The starting design is an antibody Fv modelled against a C40 family peptidase from Streptomyces, with both chains resting on a site made mostly of loops.

Target sequence: LGDDSSASGRAAAAFSAAQSKIGSPYVYGASGPSSYDCSGLTSWAYAQAGVSIPRTSEAQAGIGTRLTRSQLQVGDLVFFFNDLHHVGLYAGNGQILHAPRTGTVVRYESMDTIGGPFMFGVRV

Starting design: VH: QVKLVESGGGVVQPGRSLRLSCEASGFTFSNDMDHWVRQAPGKGLEWVAVIYDDEGSTYYADSVKGRFTISRDNSKNTVFMQMDSLRAEDTAVYYCHRFLVEDDEQFYYWGQGTLVTVSS VL: DIQMTQSPSTLSASVGDRVTITCRASQFNVGELAWYQQKPGKAPKLLIYKITELASGVPSRFSGSGSETHFTLTISSLQPDDVATYYCQEADHRGLTFGQGTKVEIK

The two are predicted to dock like this:
């Protein structure tokens, strides 16, 4: 039983942990400590905040109430594409922190340049 | 040094069941995904199912969903596939395929396959 | 939900020819892209992973390229040992999707 912080506190801690990994290479199947895929980064980040979330983006999409774009807060999970194959952490101002794809690194990116539609967010 | 060995294939009638096994040797598992991939005679490769080592998340191709169940026993380094309600179109060589990441390196392992024939 | 469309389905070329096989993903941001060689009666053999990385023991005449939704396997100088069927494979949040295969033959 944690007397841990609110959902916003956990999200802030997860986001801070993910920020420490900016520049880490994308590697499909990786979940840290040196490289990450998209859901590997989010699951690793929340584990640093003391919260276990599922390993796959589709499973992560099912763990909470769906949020519209205007409801997003920093550290919320944000899902893209109709099949939910991409996830990142909301970074504010329409940006996410994510591990995008092979050949890239953990970085900030506009939600409008991901290459597919925003679907919803989830607060862990 | 890593070896995957499938077993449990055979000839069965439609509607019957088979259980496939894939035993791995030569390394300790972490951060891996275990797949079954099949190939019908004269056809291409078709992904069937995956199980993740995290919470045991599983996913299935639509063609087998509800009929096949993938599972694993980490203490025996073994992945299973229970195949129920078999149909003629399930006739194929079934490969186990393991994908894992260690120290940022990806590793791809394949077994040699086991034949399942479903015929009257 | 990702579909991988591979072309051509059959390719016939002479020894020494440059051979190109393409694979198109139905969705952007594919997580992983690999290429396999398969000979009759054998398990698939990994050629390329991470789009461009040559697997251990694979001859340098093989190369992979591409990004986003278009990916290419190239054999710079076709050899008799390269007669096989070739598959692209993507991996994403659920599992794998294979292209339908390209059978490479020598004239």
């Amino acid at each position: 039983l944690g007397d841990d912080s609110s959902a916003s506190g956990r999200a802030a801690a997860a986001f801070s942990a993910a920020q420490s990994k900016i520049g880490s290479p994308y590697v499909y199947g990786a979940s840290g400590p040196s490289s990450y895929d998209c859901s590997g980064l989010t699951s690793w980040a929340y584990a640093q905040a003391g919260v276990s979330i599922p390993r796959t983006s589709e499973a992560q999409a099912g763990i909470g109430t769906r949020l519209t774009r205007s409801q997003l807060q920093v550290g919320d999970l944000v899902f893209f594409f109709n099949d939910l194959h991409h996830v990142g952490l909301y970074a504010g101002n329409g940006q996410i922190l994510h591990a995008p794809r092979t050949g890239t690194v953990v970085r900030y990116e506009s939600m409008d340049t991901i290459g597919g539609p925003f679907m919803f967010g989830v607060r862990v | 040094q890593v070896k995957l060995v499938e077993s449990g294939g055979g000839v069965v009638q439609p509607g019957r069941s088979l259980r496939l096994s894939c035993e791995a040797s030569g390394f300790t598992f972490s951060n891996d995904m275990d797949h079954w991939v099949r190939q019908a005679p004269g056809k291409g490769l078709e992904w069937v199912a995956v199980i993740y080592d995290d919470e045991g998340s599983t996913y299935y191709a639509d063609s087998v969903k509800g009929r096949f169940t993938i599972s694993r026993d980490n203490s025996k380094n073994t992945v299973f596939m229970q195949m129920d309600s078999l149909r003629a179109e399930d006739t194929a060589v079934y490969y186990c395929h393991r994908f894992l990441v260690e120290d940022d390196e990806q590793f791809y392992y394949w077994g040699q396959g086991t034949l399942v024939t479903v015929s009257s | 939900d990702i579909q991988m469309t591979q072309s051509p389905s059959t390719l016939s070329a002479s020894v020494g020819d440059r051979v190109t096989i393409t694979c198109r993903a139905s969705q952007f941001n594919v997580g992983e892209l690999a290429w396999y060689q398969q000979k009759p009666g054998k398990a698939p053999k990994l050629l390329i992973y991470k789009i461009t990385e040559l697997a251990s023991g694979v001859p340098s005449r093989f190369s992979g390229s591409g990004s986003e939704t278009h990916f290419t396997l190239t054999i710079s100088s076709l050899q008799p040992d390269d007669v096989a069927t070739y598959y692209c494979q993507e991996a994403d949040h659920r599992g794998l999707t294979f292209g339908q295969g390209t059978k490479v033959e020598i004239k």

The prefixes H: and L: mark the binder's heavy and light chains, each numbered sequentially; unprefixed residues belong to the target. H:Met33, H:Phe99, L:Glu32 and L:Ala91 gather around Tyr28. CDR-H2 meets Arg55 and Thr56, CDR-H3 follows Val27 through Ala30 and reaches Ser35, and CDR-L3 faces Glu58, Asp83 and His85. All structures and binding effects here come from computation rather than experiment. Each candidate is compared with the incumbent, the best design so far.

## Candidate 1

The predicted outcome of H:Y59M + H:F99G + L:E32Y + L:R94H is a large loss of binding. The candidate cannot be placed reliably, so only the old contacts offer clues. H:Tyr59 hydrogen-bonds to Thr56, L:Arg94 forms a salt bridge with Glu58, and H:Phe99 and L:Glu32 flank Tyr28. Removing the hydroxyl, the firm positive charge or the phenyl ring could each be costly.

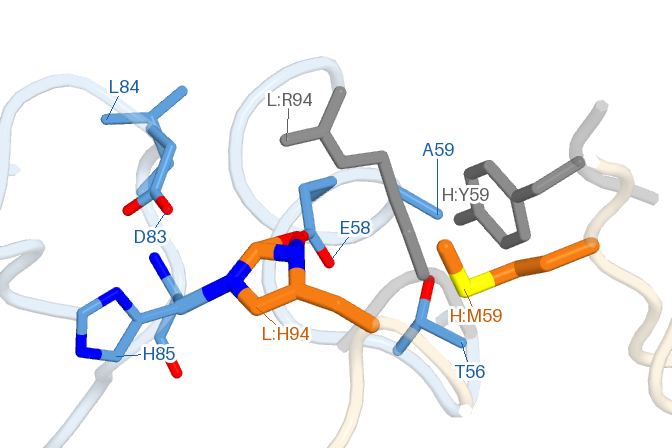
L:R94H and H:Y59M near Thr56, Glu58 and Asp83, with old side chains gray, new ones orange and target residues blue. The close-ups each come from a single predicted structure, whose polar contacts are dashed; the description keeps to bonds found in a majority of the models.

## Candidate 2

If H:Y52N + H:D54F is introduced, binding is expected to weaken sharply. In the incumbent, H:Tyr52 lies against Arg55 and Thr56, while H:Asp54 hydrogen-bonds to the Arg55 backbone. Asparagine offers less packing surface, and a phenylalanine side chain cannot make that bond. This may undo the hold of CDR-H2, although no dependable pose emerges to confirm it.

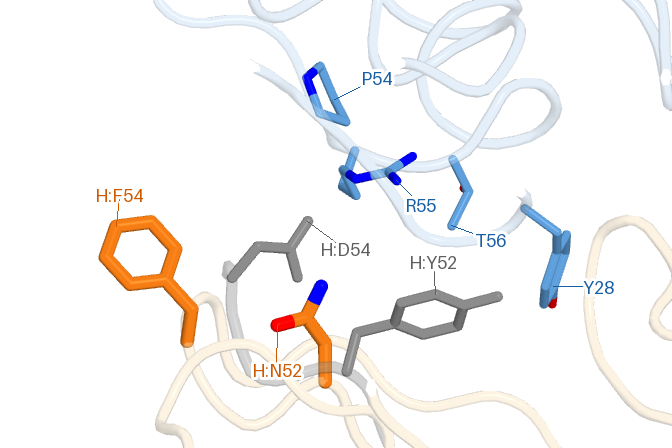
H:D54F and H:Y52N laid onto the incumbent's pose, beside Pro54, Arg55 and Thr56.

## Candidate 3

Under H:F99L + H:V101T, predicted affinity goes down. H:Leu99 still touches Tyr28, but without an aromatic face. H:Thr101 gains a hydrogen bond to the Tyr28 backbone while giving up valine's contact with Val27, and H:Asp104 loses its bond to Ser35. The new polar contact apparently fails to repay these losses.

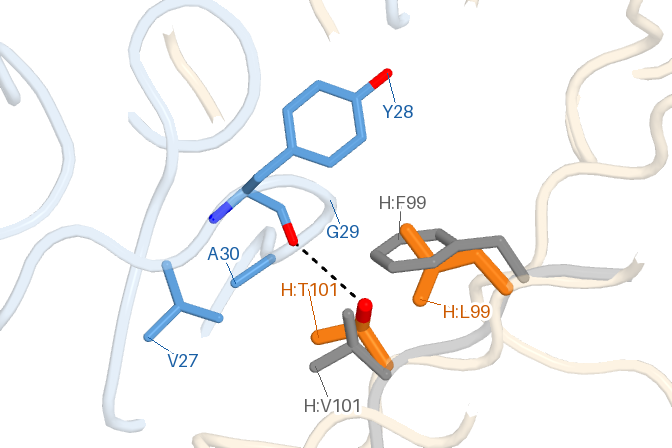
H:V101T and H:F99L beside Val27, Tyr28, Gly29 and Ala30.

## Candidate 4

The computed outcome of H:Y59I + L:I51L is no real change in binding, so the incumbent stays. H:Ile59 loses tyrosine's hydrogen bond and packing with Thr56, while L:Leu51 touches Thr102 just as isoleucine does. Either the Thr56 contact is dispensable, or shifts elsewhere, such as a new bond from L:His93 to Asp37, compensate.

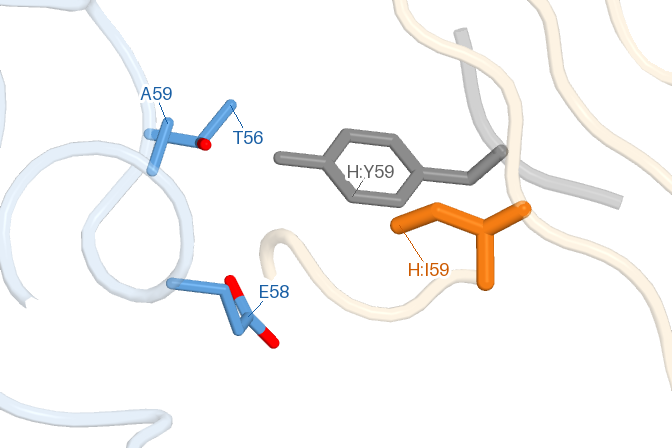
H:Y59I near Thr56, Glu58 and Ala59.

## Candidate 5

If H:V101T + H:Q106Y + L:G31P + L:H93Y is introduced, modelled binding weakens greatly. H:Thr101 only grazes the loop that valine rests against, and L:Pro31 loses glycine's backbone bond to Thr102. L:Tyr93 stays against Glu58 but drops histidine's hydrogen bond to it. H:Tyr106 preserves the bond to the Tyr28 backbone, so the damage more plausibly comes from the other sites.

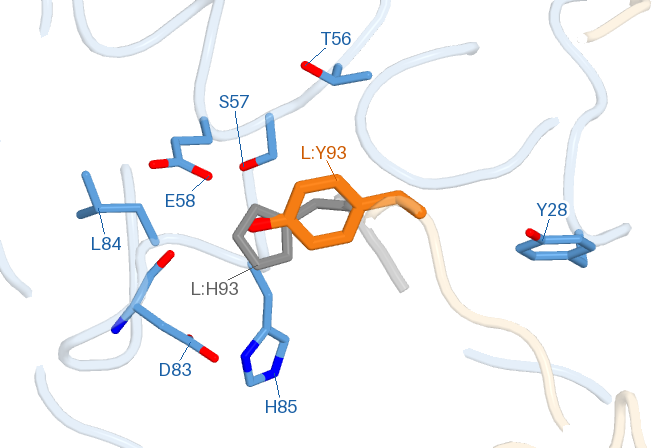
L:H93Y among Thr56, Glu58, Asp83 and His85.

## Candidate 6

Under H:Q106M + L:D92E, computed affinity falls. H:Met106 keeps the contact with Val27 but lacks glutamine's amide, and the hydrogen bond to the Tyr28 backbone disappears. L:Glu92 still bonds to Tyr28 through its own backbone and no longer sits near the like-charged Asp83. The missing amide is a likely cause, though L:His93 also lets go of Asp83.

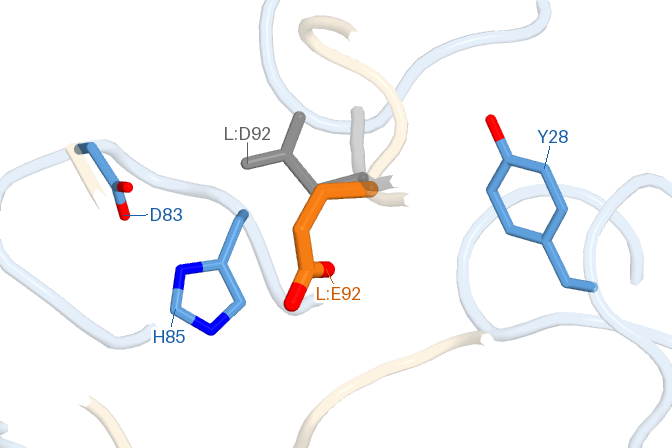
L:D92E near Tyr28, Asp83 and His85.

## Candidate 7

The expected outcome of H:M33H + H:V101T is a loss of binding. H:His33 remains against Tyr28, replacing a flexible, nonpolar chain with a polar ring. H:Thr101 bonds to the Gly29 backbone but abandons Val27 and Ala30. Both mutations add polarity where nonpolar packing seems to serve better.

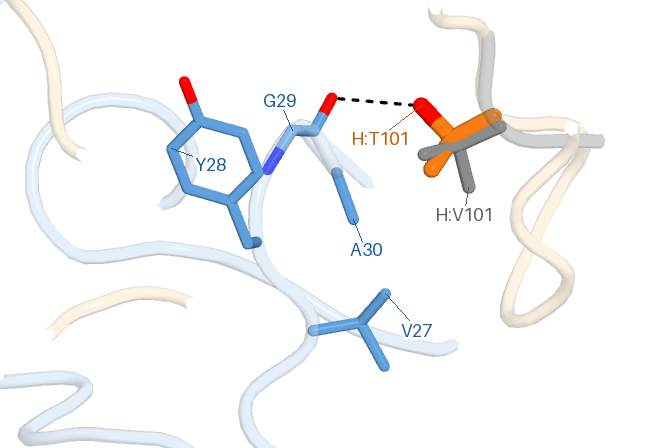
H:V101T alongside Val27, Tyr28, Gly29 and Ala30.

## Candidate 8

If H:E55G + H:D104S is introduced, binding is predicted to improve, and this candidate becomes the incumbent. The small hydroxyl side chain of H:Ser104 hydrogen-bonds to Ser34 as well as Ser35, where aspartate reaches only Ser35. Neither residue at H:55 makes a lasting target contact, but glycine could help indirectly by letting CDR-H2 turn more easily.

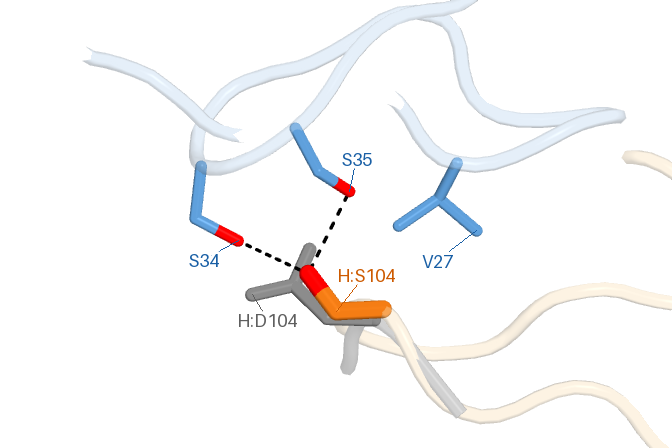
H:D104S near Val27, Ser34 and Ser35.

## Candidate 9

Under H:G56I + H:Y108F, modelled affinity goes up, and both mutations are carried forward. H:Ile56 lays a branched hydrocarbon against Pro54, a nonpolar surface that glycine leaves unused. H:108 stays off the target with either ring, making the new packing the more direct explanation. Elsewhere, L:Glu32 takes over from L:Gly31 in bonding to Thr102.

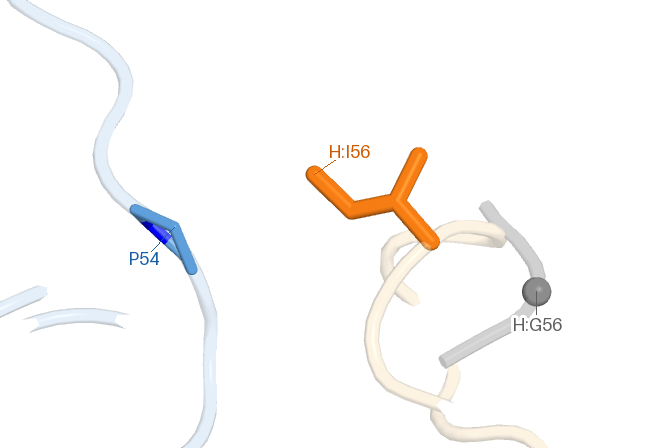
H:G56I beside Pro54.

## Candidate 10

The predicted outcome of H:S30T + H:L100T + H:S104D + L:H93E is a gain in binding, giving a new incumbent. L:Glu93 leaves histidine's partners Asp83 and His85, settles against Thr56 and Ser57, and hydrogen-bonds to the backbone of Ser57 and Glu58. These residues begin a helix, where exposed backbone NH groups suit a carboxylate, perhaps enough to outweigh repulsion from the Glu58 side chain.

The restored H:Asp104 keeps serine's bonds to Ser34 and Ser35 and adds packing against both. H:30 and H:100 make no stable target contact before or after. Because the mutations arrive together, none can claim the gain alone.

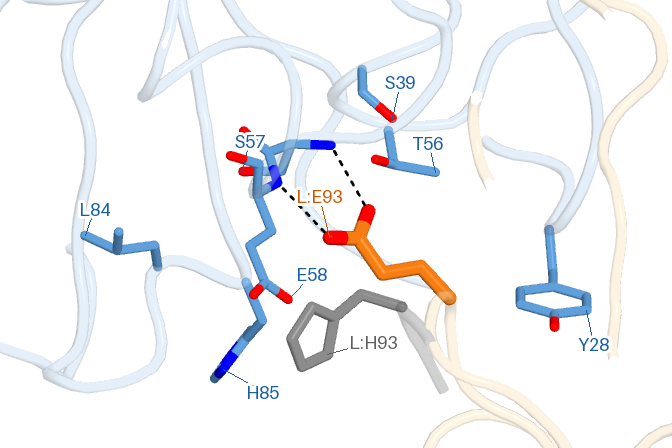
L:H93E among Thr56, Ser57, Glu58 and His85.

## Candidate 11

If H:D104E + L:E93D is introduced, binding is expected to weaken. The longer H:Glu104 leaves Ser34 and Ser35 to lean on Pro25. The shorter L:Asp93 keeps the bond to the Ser57 backbone and finds Ser39, but misses the Glu58 backbone. Both swaps conserve charge, which suggests that side-chain length matters.

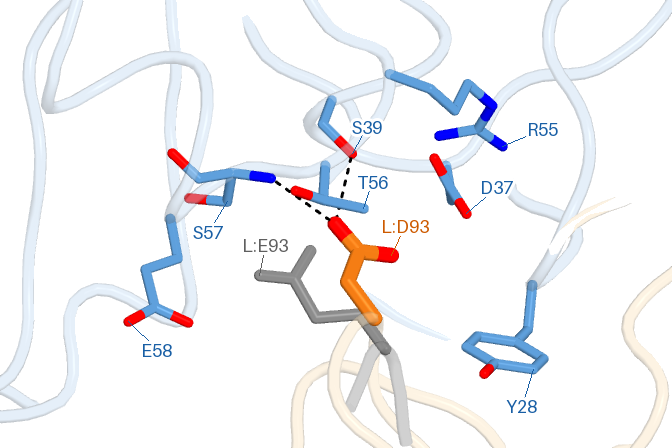
L:E93D near Ser39, Thr56, Ser57 and Glu58.

## Candidate 12

Under H:M33Q + H:D104E + L:E93D + L:R94H, predicted affinity drops steeply. The acid swaps give up the same bonds as in candidate 11, and L:Asp93 now approaches the like-charged Asp37. L:His94 replaces the Glu58 salt bridge with a hydrogen bond and packing, while H:Gln33 adds a hydrogen bond to its contact with Tyr28. H:Ile56 also slips off Pro54. The deeper loss implicates the mutation at H:33, at L:94 or at both.

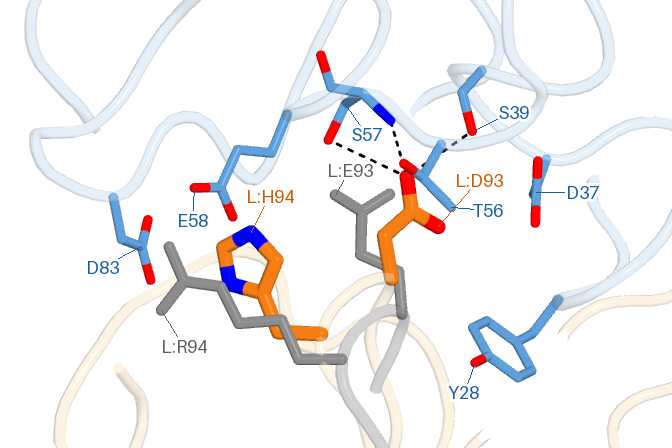
L:E93D and L:R94H among Asp37, Ser39, Ser57, Glu58 and Asp83.

## Candidate 13

The computed outcome of H:N31K + L:E93S is a severe loss of binding. H:Asn31 hydrogen-bonds to Ser31 in the incumbent, whereas lysine merely brushes Ser31 and Gly32. L:Ser93 makes only faint contact with its surroundings and is probably too short to replace glutamate's bonds at the start of the helix.

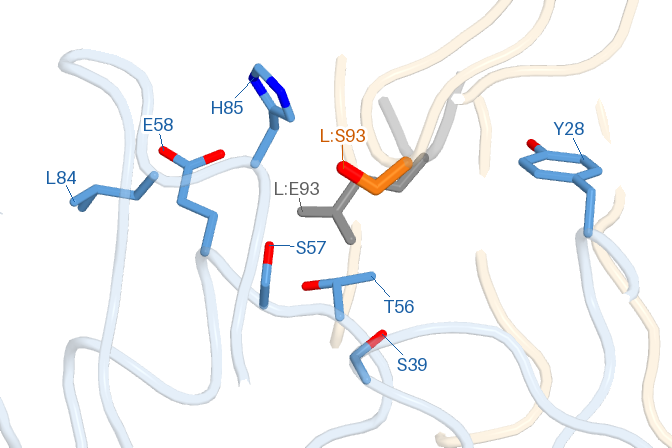
L:E93S near Tyr28, Thr56, Ser57 and His85.

## Candidate 14

If H:N31S + H:V101S is introduced, modelled binding weakens. H:Ser31 preserves the bond to the target's Ser31. H:Ser101 still touches Gly29 and Ala30 and adds a bond to the Tyr28 backbone, but H:Asp104 loses its bonds to Ser34 and Ser35. A polar replacement for valine may shift CDR-H3 at the expense of existing contacts.

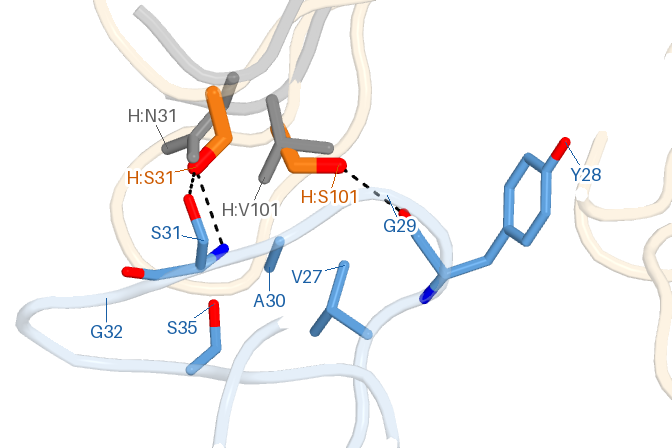
H:V101S and H:N31S beside Tyr28, Gly29, Ala30 and Ser31.

## Candidate 15

Under H:N31Q + H:D104N, predicted affinity holds steady, and the incumbent is retained. H:Gln31 rests against Ala30 and Ser31, exchanging asparagine's bond for bonds to the Ser31 and Gly32 backbone. H:Asn104 reproduces aspartate's contacts with Ser34 and Ser35, suggesting that size and hydrogen bonding matter more there than charge.

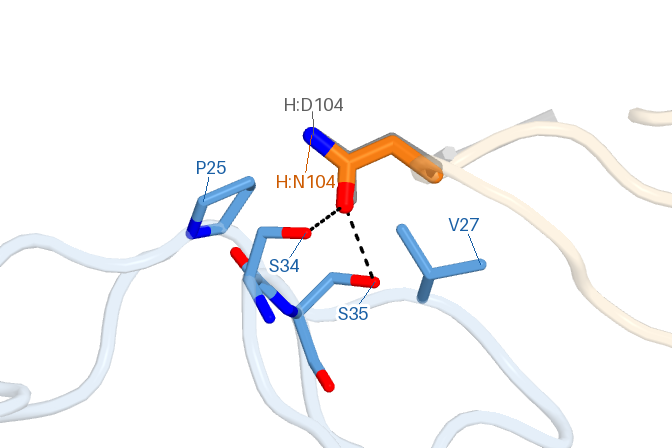
H:D104N near Pro25, Val27, Ser34 and Ser35.

## The resulting design

Candidate 10 is the best overall, with far better predicted binding than the start. It carries H:S30T + H:E55G + H:G56I + H:L100T + H:Y108F + L:H93E, and H:104 is back to its original aspartate.

Final design: VH: QVKLVESGGGVVQPGRSLRLSCEASGFTFTNDMDHWVRQAPGKGLEWVAVIYDDGISTYYADSVKGRFTISRDNSKNTVFMQMDSLRAEDTAVYYCHRFTVEDDEQFFYWGQGTLVTVSS VL: DIQMTQSPSTLSASVGDRVTITCRASQFNVGELAWYQQKPGKAPKLLIYKITELASGVPSRFSGSGSETHFTLTISSLQPDDVATYYCQEADERGLTFGQGTKVEIK

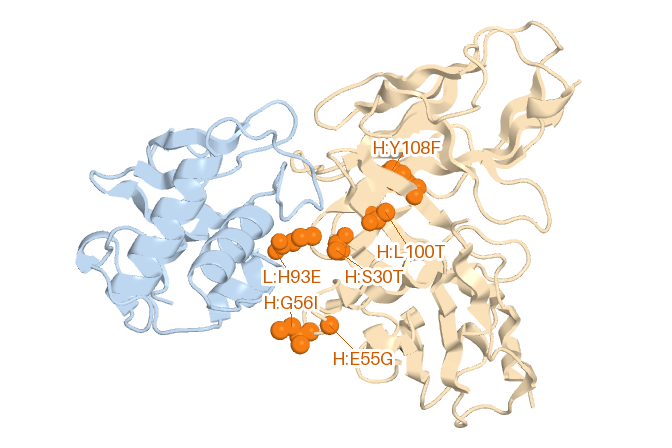
The whole final complex, with the target pale blue, the binder pale orange and side chains that differ from the start as orange spheres.

The predictions favor a binder that surrounds Tyr28 and its loop with nonpolar side chains at H:Met33, H:Phe99 and H:Val101, supported by L:Glu32, L:Ala91 and an amide at H:106 that bonds to the backbone. Along Pro54 to Thr56, they favor an aromatic ring at H:52, a hydrogen-bond acceptor at H:54 and a hydrophobic side chain at H:56. The neighboring helix is best met by glutamate at L:93, long enough to reach its backbone, and arginine at L:94, paired with Glu58. At the edge, Ser34 and Ser35 suit a short polar residue at H:104, and Ser31 suits an amide at H:31.

The changes to avoid, inferred from mutations tried in combination, are polar replacements at H:33 or H:101, smaller side chains at H:99 or L:93, glutamate at H:104 and loss of the L:94 salt bridge. On this target, a new hydrogen bond often fails to improve predicted binding when it costs existing packing or well-placed bonds.